The starting design is an 87-residue helical minibinder directed at a thioredoxin-like fold domain-containing protein from a Candidatus Verstraetearchaeota archaeon.

Target sequence: MSGNVKKVLIEVLGYPEDYACLTAYMWINEIKELLESDFNVEVETRFKDIREFKELSEAPAILVNGHVVMKGLPSEAGYYYEVIYGFLKKSLSTS

Starting design: GRSKREKRYLLLEIRTAKKQIEHLEEKEKKSKDGKEDEELRKFVRRLKEKIAEFMERLKEGDEDEAEELVEEIRELNKEIFDFVKSQ

Predicted structure:
């Protein structure tokens, strides 16, 4: 049953009061389960205030395991899914 | 046929559209401006109509039409984001 399931951290950096940034977080939470199933990993999602990060100015920003994979809010959640999927496929591959 | 990922993409867009409705309804509940309230209700109605139409097309196996409806939802999201930003 239990084992060493790899863990993935997805962080959404944005302004807590901004509708677009909250939407990004909502969308990331909707794709979480798909990514867990696709890669057999445990995904943790966090929202963080981008004002605490001096080198980032464009919100929202999406980080996967500390790497910025995308900035801005696309018009569809599927774009986030494809970008994160592509990143994880490359970064989690052992072959 | 559509790939497994393409089908999941369409379903993801519907799931997020349903969550967008919840987000809009929460905003409508907090609104004290009748004009804003009316516009938010129109967006909610439009999203609900698109989702219902999508489910019908998918049930009938009309995946091309279902994809077209997802495109329409994408455009509606853009309108919603623009409206909320202007408030």
């Amino acid at each position: 049953m239990s084992g060493n399931v790899k863990k993935v951290l997805i962080e959404v950096l944005g302004y807590p009061e901004d509708y677009a940034c909250l939407t990004a977080y909502m969308w990331i939470n909707e794709i979480k389960e798909l990514l867990e199933s696709d890669f057999n990993v445990e995904v943790e999602t966090r929202f963080k205030d981008i004002r605490e990060f001096k080198e980032l100015s464009e919100a929202p920003a999406i980080l996967v395991n500390g790497h910025v994979v995308m900035k801005g809010l696309p018009s569809e959640a599927g774009y986030y899914y494809e970008v994160i999927y592509g990143f994880l496929k490359k970064s989690l591959s052992t072959s | 046929g559509r790939s497994k990922r393409e089908k999941r993409y369409l379903l993801l867009e519907i799931r997020t559209a349903k969550k967008q409705i919840e987000h809009l309804e929460e905003k409508e509940k907090k609104s004290k401006d009748g004009k804003e309230d009316e516009e938010l209700r129109k967006f909610v109605r439009r999203l609900k109509e698109k989702i219902a139409e999508f489910m019908e097309r998918l049930k009938e196996g009309d995946e091309d039409e279902a994809e077209e409806l997802v495109e329409e939802i994408r455009e509606l999201n853009k309108e919603i984001f623009d409206f909320v930003k202007s408030q």

The binder's first helix lies across a largely helical face of the target. At one end, binder Arg5 and Arg8 form salt bridges with target Glu82 and Asp38. In the middle, binder Leu12 and Thr16 pack around target Ala77, and at the far end binder His23 meets target Tyr19 and Leu22. The third helix adds Phe81, which rests on target Tyr19, Thr23, Trp27 and Leu73. All structures and binding outcomes described here are computed rather than measured.

## Round 1: position 13

The mutation p.Glu13Asn scores below the starting design. Binder Glu13 hydrogen-bonds to the backbone of target Ala77 and Gly78, despite lying near the like-charged Glu76. Asparagine is shorter and neutral, and may lose that grip, but it yields no reliable model of the complex.

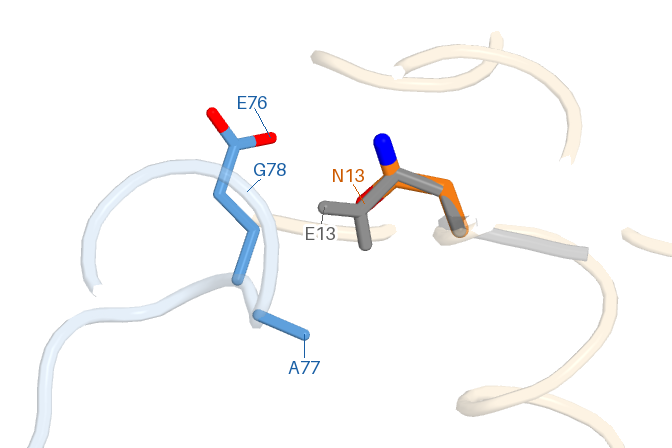
The mutation p.Glu13Asn beside target Glu76, Ala77 and Gly78, with the old side chain gray, the new one orange and target residues blue. In every panel, a dashed line is a polar contact in that particular model; some don't hold up in repeat predictions, and the text doesn't count them.

## Round 2: position 24

The mutation p.Leu24Ile is predicted to weaken binding. Binder Leu24 only grazes target Tyr19, and the variant's placement is uncertain, so the contacts do not explain the loss.

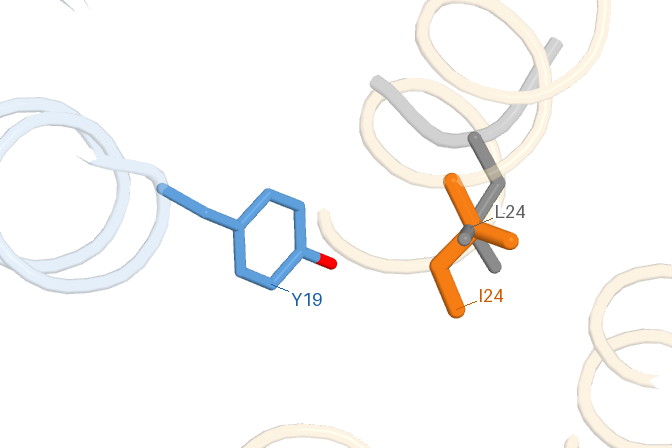
The mutation p.Leu24Ile near target Tyr19.

## Round 3: position 9

With p.Tyr9Val comes a large predicted gain, and this design becomes the running best. Binder Tyr9 packs on target Glu76 and Gly78 and hydrogen-bonds to Glu76. Valine gives these up to pack on target Tyr81, while binder Thr16 picks up target Met26. Removing the bulky ring may let the helix settle more closely.

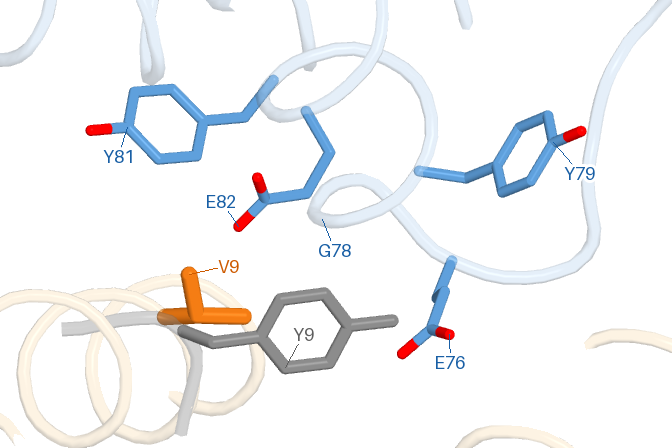
The mutation p.Tyr9Val with target Glu76, Gly78, Tyr81 and Glu82.

## Round 4: positions 13 and 80

Together, p.Glu13Tyr and p.Ile80Lys score far below the running best. Tyrosine replaces the binder's backbone-binding carboxylate with a ring, and lysine puts a charge where binder Ile80 brushes target Tyr19. No dependable pose emerges, and either mutation could be responsible.

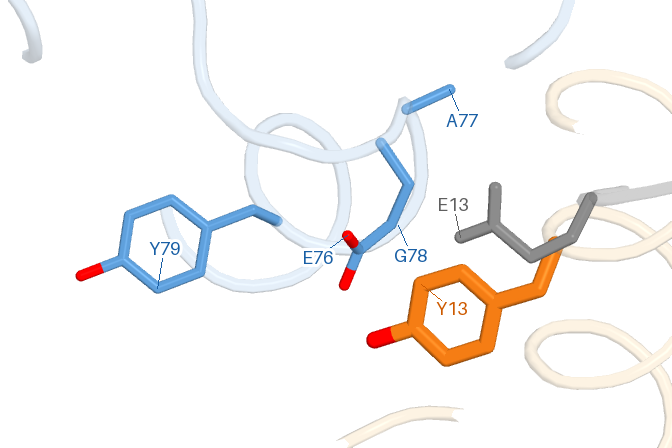
The mutation p.Glu13Tyr beside target Glu76, Ala77 and Gly78.

## Round 5: positions 23 and 84

The pair p.His23Met and p.Val84Ile is predicted to strengthen binding, and both are carried forward. In the running best, binder His23 touches target Tyr19 and Met26; methionine also reaches Leu22 and Thr23, as suits a flexible, nonpolar chain on a mostly hydrophobic patch. Binder Ile84, like valine, packs on target Tyr19. Their separate contributions are unknown.

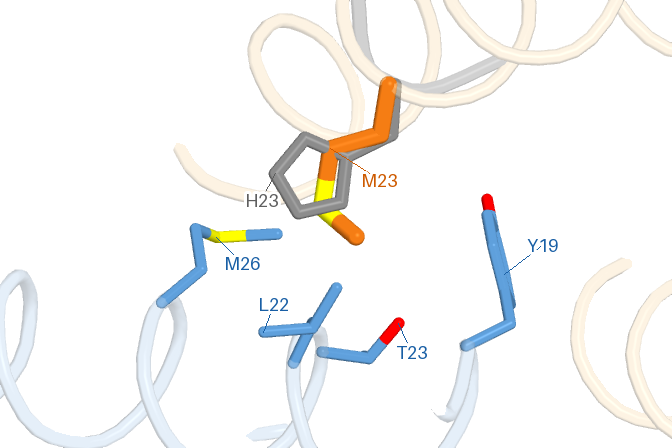
The mutation p.His23Met among target Tyr19, Leu22, Thr23 and Met26.

## Round 6: position 12

A large predicted loss follows p.Leu12Tyr. Binder Leu12 nestles among target Glu30, Ile31, Leu34 and Ala77. Tyrosine gains a hydrogen bond to target Glu33 but loses Ala77, while binder Arg8 and Arg15 lose their hydrogen bonds to the target backbone. The ring is probably too large for the site.

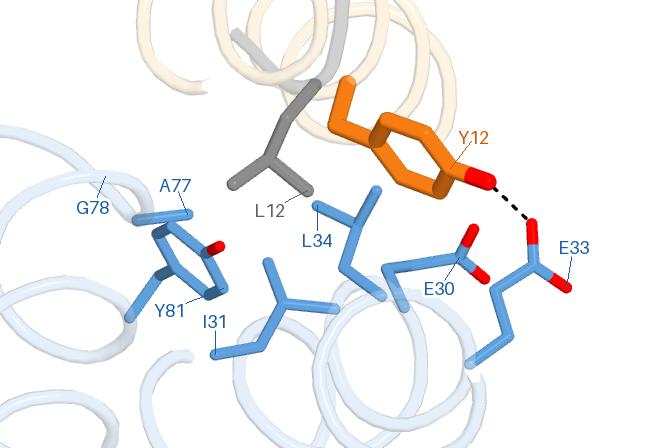
The mutation p.Leu12Tyr with target Glu30, Ile31, Glu33, Leu34 and Ala77.

## Round 7: position 12

The mutation p.Leu12Ala scores below the running best. Alanine trades all of leucine's partners for target Tyr81, and binder Arg5 and Arg15 lose their salt bridges. Neighbouring residues find new packing, but apparently not enough to make up for an underfilled site.

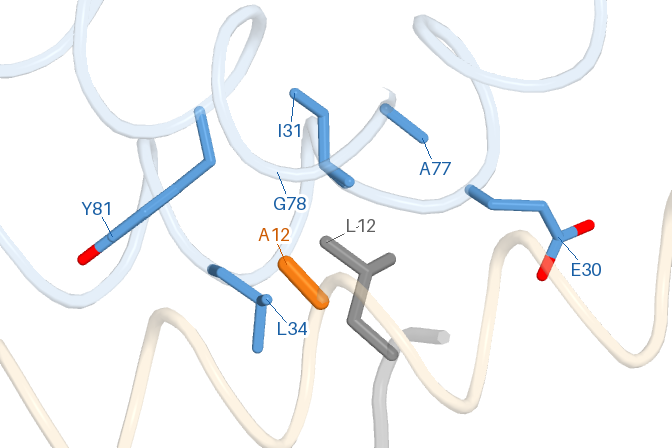
The mutation p.Leu12Ala with target Ile31, Leu34, Ala77 and Tyr81.

## Round 8: position 9

The mutation p.Val9Lys leaves predicted binding about the same, so valine stays. Binder Lys9 keeps the packing on target Tyr81 and adds a salt bridge to Glu82. An exposed charge pair often yields little, because both partners already interact well with water.

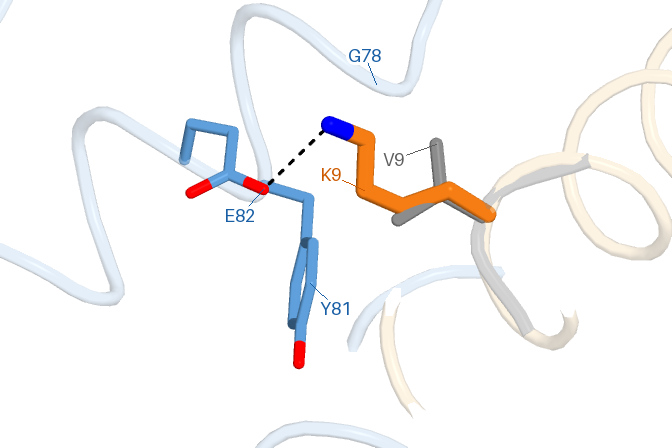
The mutation p.Val9Lys beside target Tyr81 and Glu82.

## Round 9: position 28

The mutation p.Glu28Ile scores level with the running best and is not kept. Neither side chain makes a lasting contact with the target, which probably explains the indifference.

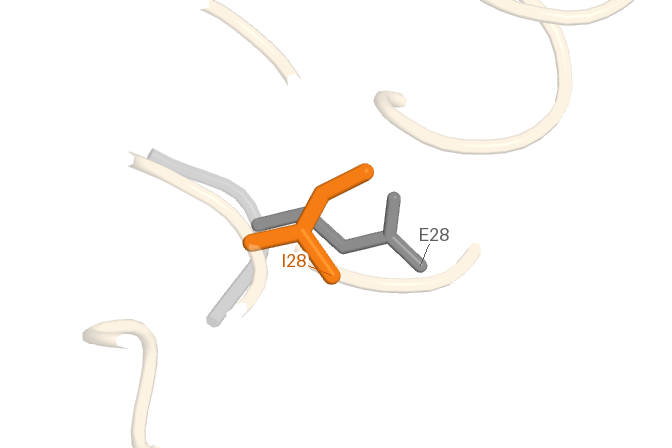
The mutation p.Glu28Ile, with no target residue close enough to draw.

## Round 10: positions 16 and 20

Combining p.Thr16Ile and p.Gln20Met is predicted to weaken binding greatly. Binder Ile16 retains threonine's packing on target Trp27, Glu30 and Ala77 but loses Met26. Binder Met20 touches that methionine instead, giving up glutamine's hydrogen bonds to target Tyr19 and Thr23. Added hydrophobicity does not help here, though neither mutation can be singled out.

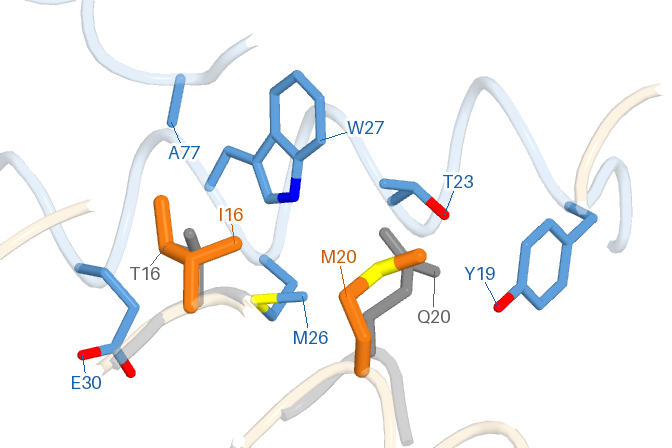
The mutations p.Thr16Ile and p.Gln20Met with target Tyr19, Thr23, Met26, Trp27 and Glu30.

## Round 11: positions 13 and 20

The design carrying p.Glu13Asp and p.Gln20Trp scores far below the running best. Aspartate keeps the binder's charge but may fall short of the target backbone, while tryptophan could crowd target Tyr19 and Thr23. Without a trustworthy model, both explanations remain conjecture.

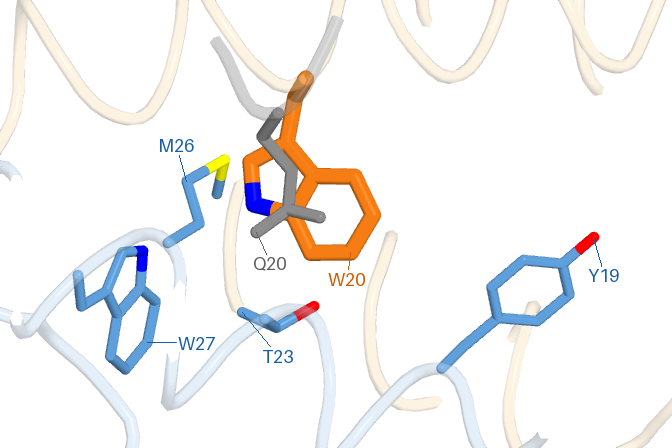
The mutation p.Gln20Trp near target Tyr19, Thr23, Met26 and Trp27.

## Round 12: positions 13 and 24

The mutations p.Glu13Pro and p.Leu24Glu bring a large predicted loss. Proline cannot reproduce binder Glu13's hydrogen bonds and tends to kink helices. Glutamate puts a charge where binder Leu24 now packs on target Tyr19. The pose is unresolved, and either change could contribute.

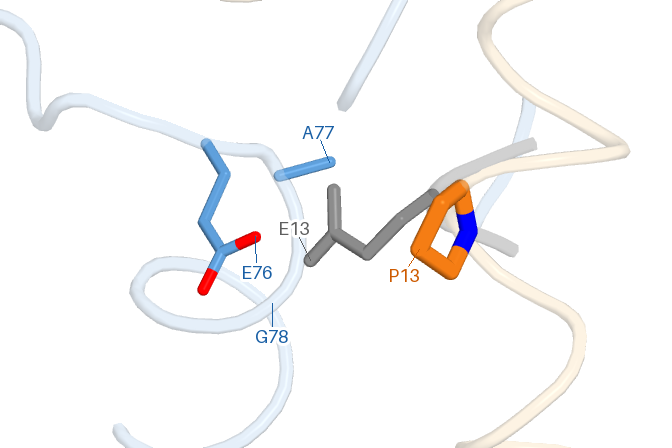
The mutation p.Glu13Pro beside target Glu76, Ala77 and Gly78.

## Round 13: positions 12 and 19

Paired, p.Leu12Ile and p.Lys19Met score far below the running best. Binder Ile12 keeps target Ile31, Leu34 and Ala77 but exchanges Glu30 for Tyr81. Binder Met19 preserves lysine's packing on target Met26 and Glu30, without the salt bridge to Glu30. Altered branching, lost charge or both may matter.

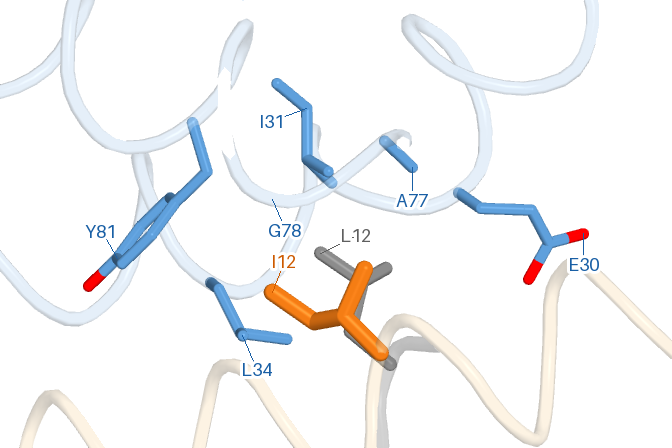
The mutation p.Leu12Ile with target Glu30, Ile31, Leu34, Ala77 and Tyr81.

## Round 14: position 23

The mutation p.Met23Glu is predicted to weaken binding sharply. Binder Met23 covers target Tyr19, Leu22, Thr23 and Met26, whereas glutamate hardly reaches this patch, and binder Lys27 also loses target Tyr19. A carboxylate is probably costly to bury against such a nonpolar surface.

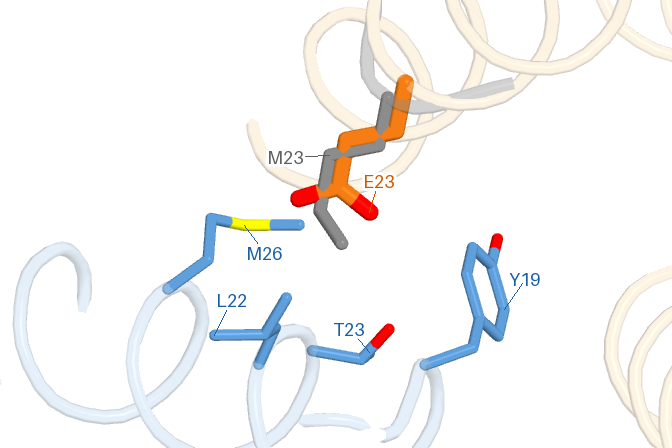
The mutation p.Met23Glu among target Tyr19, Leu22, Thr23 and Met26.

## Round 15: position 74

The mutation p.Arg74Ala gives a predicted gain and joins the running best. Binder Arg74, in the third helix, packs on target Glu76 and forms a salt bridge with it. Alanine loses the bridge but packs on both Ser75 and Glu76. A small side chain may accommodate this target loop more comfortably.

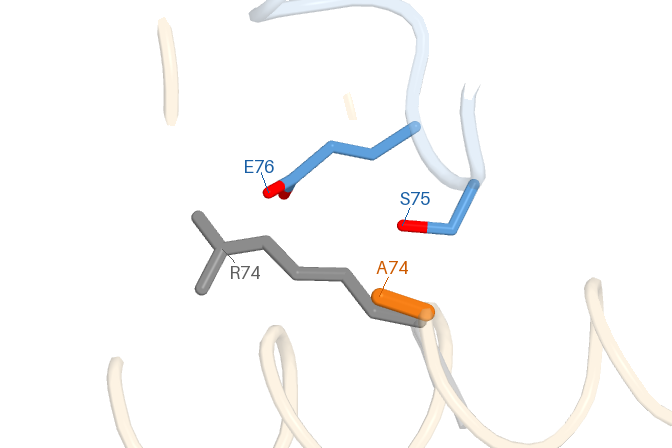
The mutation p.Arg74Ala against target Ser75 and Glu76.

## Round 16: position 8

Predicted binding is essentially unchanged by p.Arg8His, and arginine stays. Binder His8 still packs on target Leu34 but lacks the salt bridge to Asp38, suggesting that this peripheral charge pair contributes little.

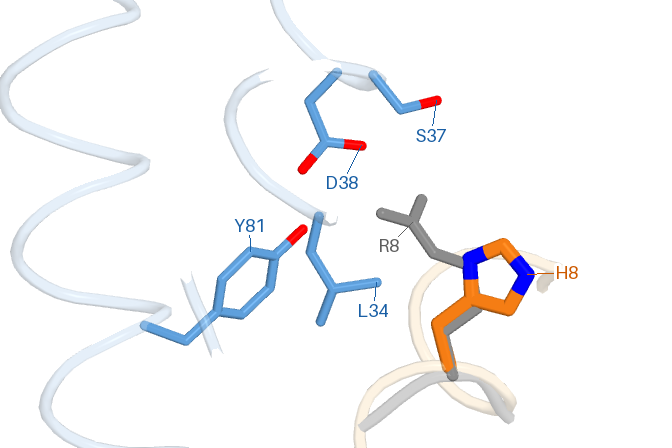
The mutation p.Arg8His near target Leu34 and Asp38.

## Round 17: position 20

The mutation p.Gln20Ser scores about even with the running best and is not adopted. Serine gives up binder Gln20's hydrogen bonds to target Tyr19 and Thr23 and only skims the surface. Binder Ile80 gains packing on target Tyr19 as binder Lys27 loses it. The hydrogen bonds appear dispensable, so their removal alone is unlikely to explain round 10.

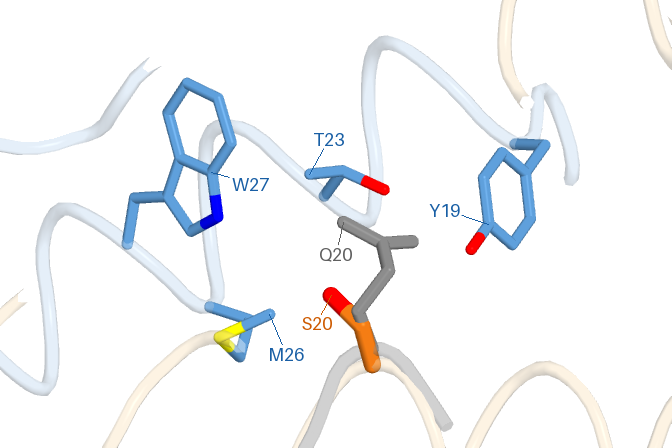
The mutation p.Gln20Ser near target Tyr19, Thr23, Met26 and Trp27.

## Round 18: positions 13 and 27

The pair p.Glu13Gln and p.Lys27Arg produces a predicted loss. Binder Gln13 hydrogen-bonds to target Glu76 instead of the Ala77 and Gly78 backbone, and binder Arg27 loses lysine's packing on target Tyr19. Target Ala77 and Gly78 begin a helix, where free backbone NH groups typically welcome a carboxylate. That would fit every position 13 result, although only round 1 changes this residue alone.

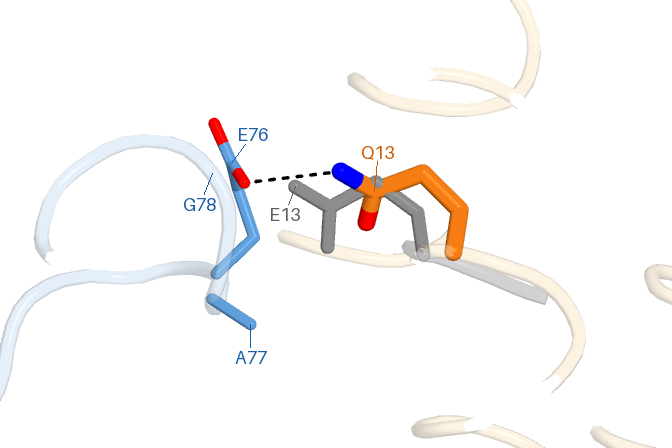
The mutation p.Glu13Gln beside target Glu76, Ala77 and Gly78.

## The final design and its target

The best design overall comes from round 15 and carries p.Tyr9Val, p.His23Met, p.Arg74Ala and p.Val84Ile. It scores far above the start, and its interface is modelled with confidence.

Final design: GRSKREKRVLLLEIRTAKKQIEMLEEKEKKSKDGKEDEELRKFVRRLKEKIAEFMERLKEGDEDEAEELVEEIAELNKEIFDFIKSQ

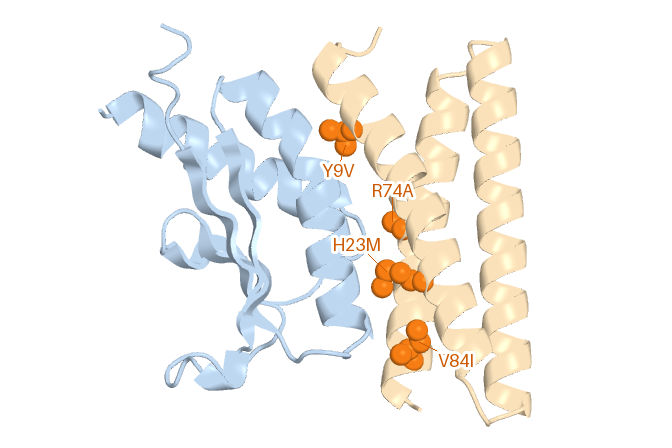
The final complex, with the target pale blue, the binder pale orange and side chains that differ from the start as orange spheres.

The predictions favor a binder anchored by Leu12 against target Ile31, Leu34 and Ala77, and by Glu13 at the backbone of target Ala77 and Gly78. They also favor a nonpolar side chain such as methionine at binder position 23, on the patch around target Tyr19. Binder Phe81 and Ile84 pack nearby, though the first is never varied and the second never alone. Binder Thr16, Lys19 and Leu24 are best retained, with the caution that the first two are tested only in pairs.

At the edges, the predictions prefer valine or lysine to tyrosine at binder position 9, and alanine to arginine at 74. Positions 8, 20 and 28 tolerate the single substitutions tried. The changes to avoid are a much larger or smaller residue at 12, replacement of Glu13, and a negative charge at 23. Across this surface, close fit appears to count for more in predicted binding than extra salt bridges at the rim.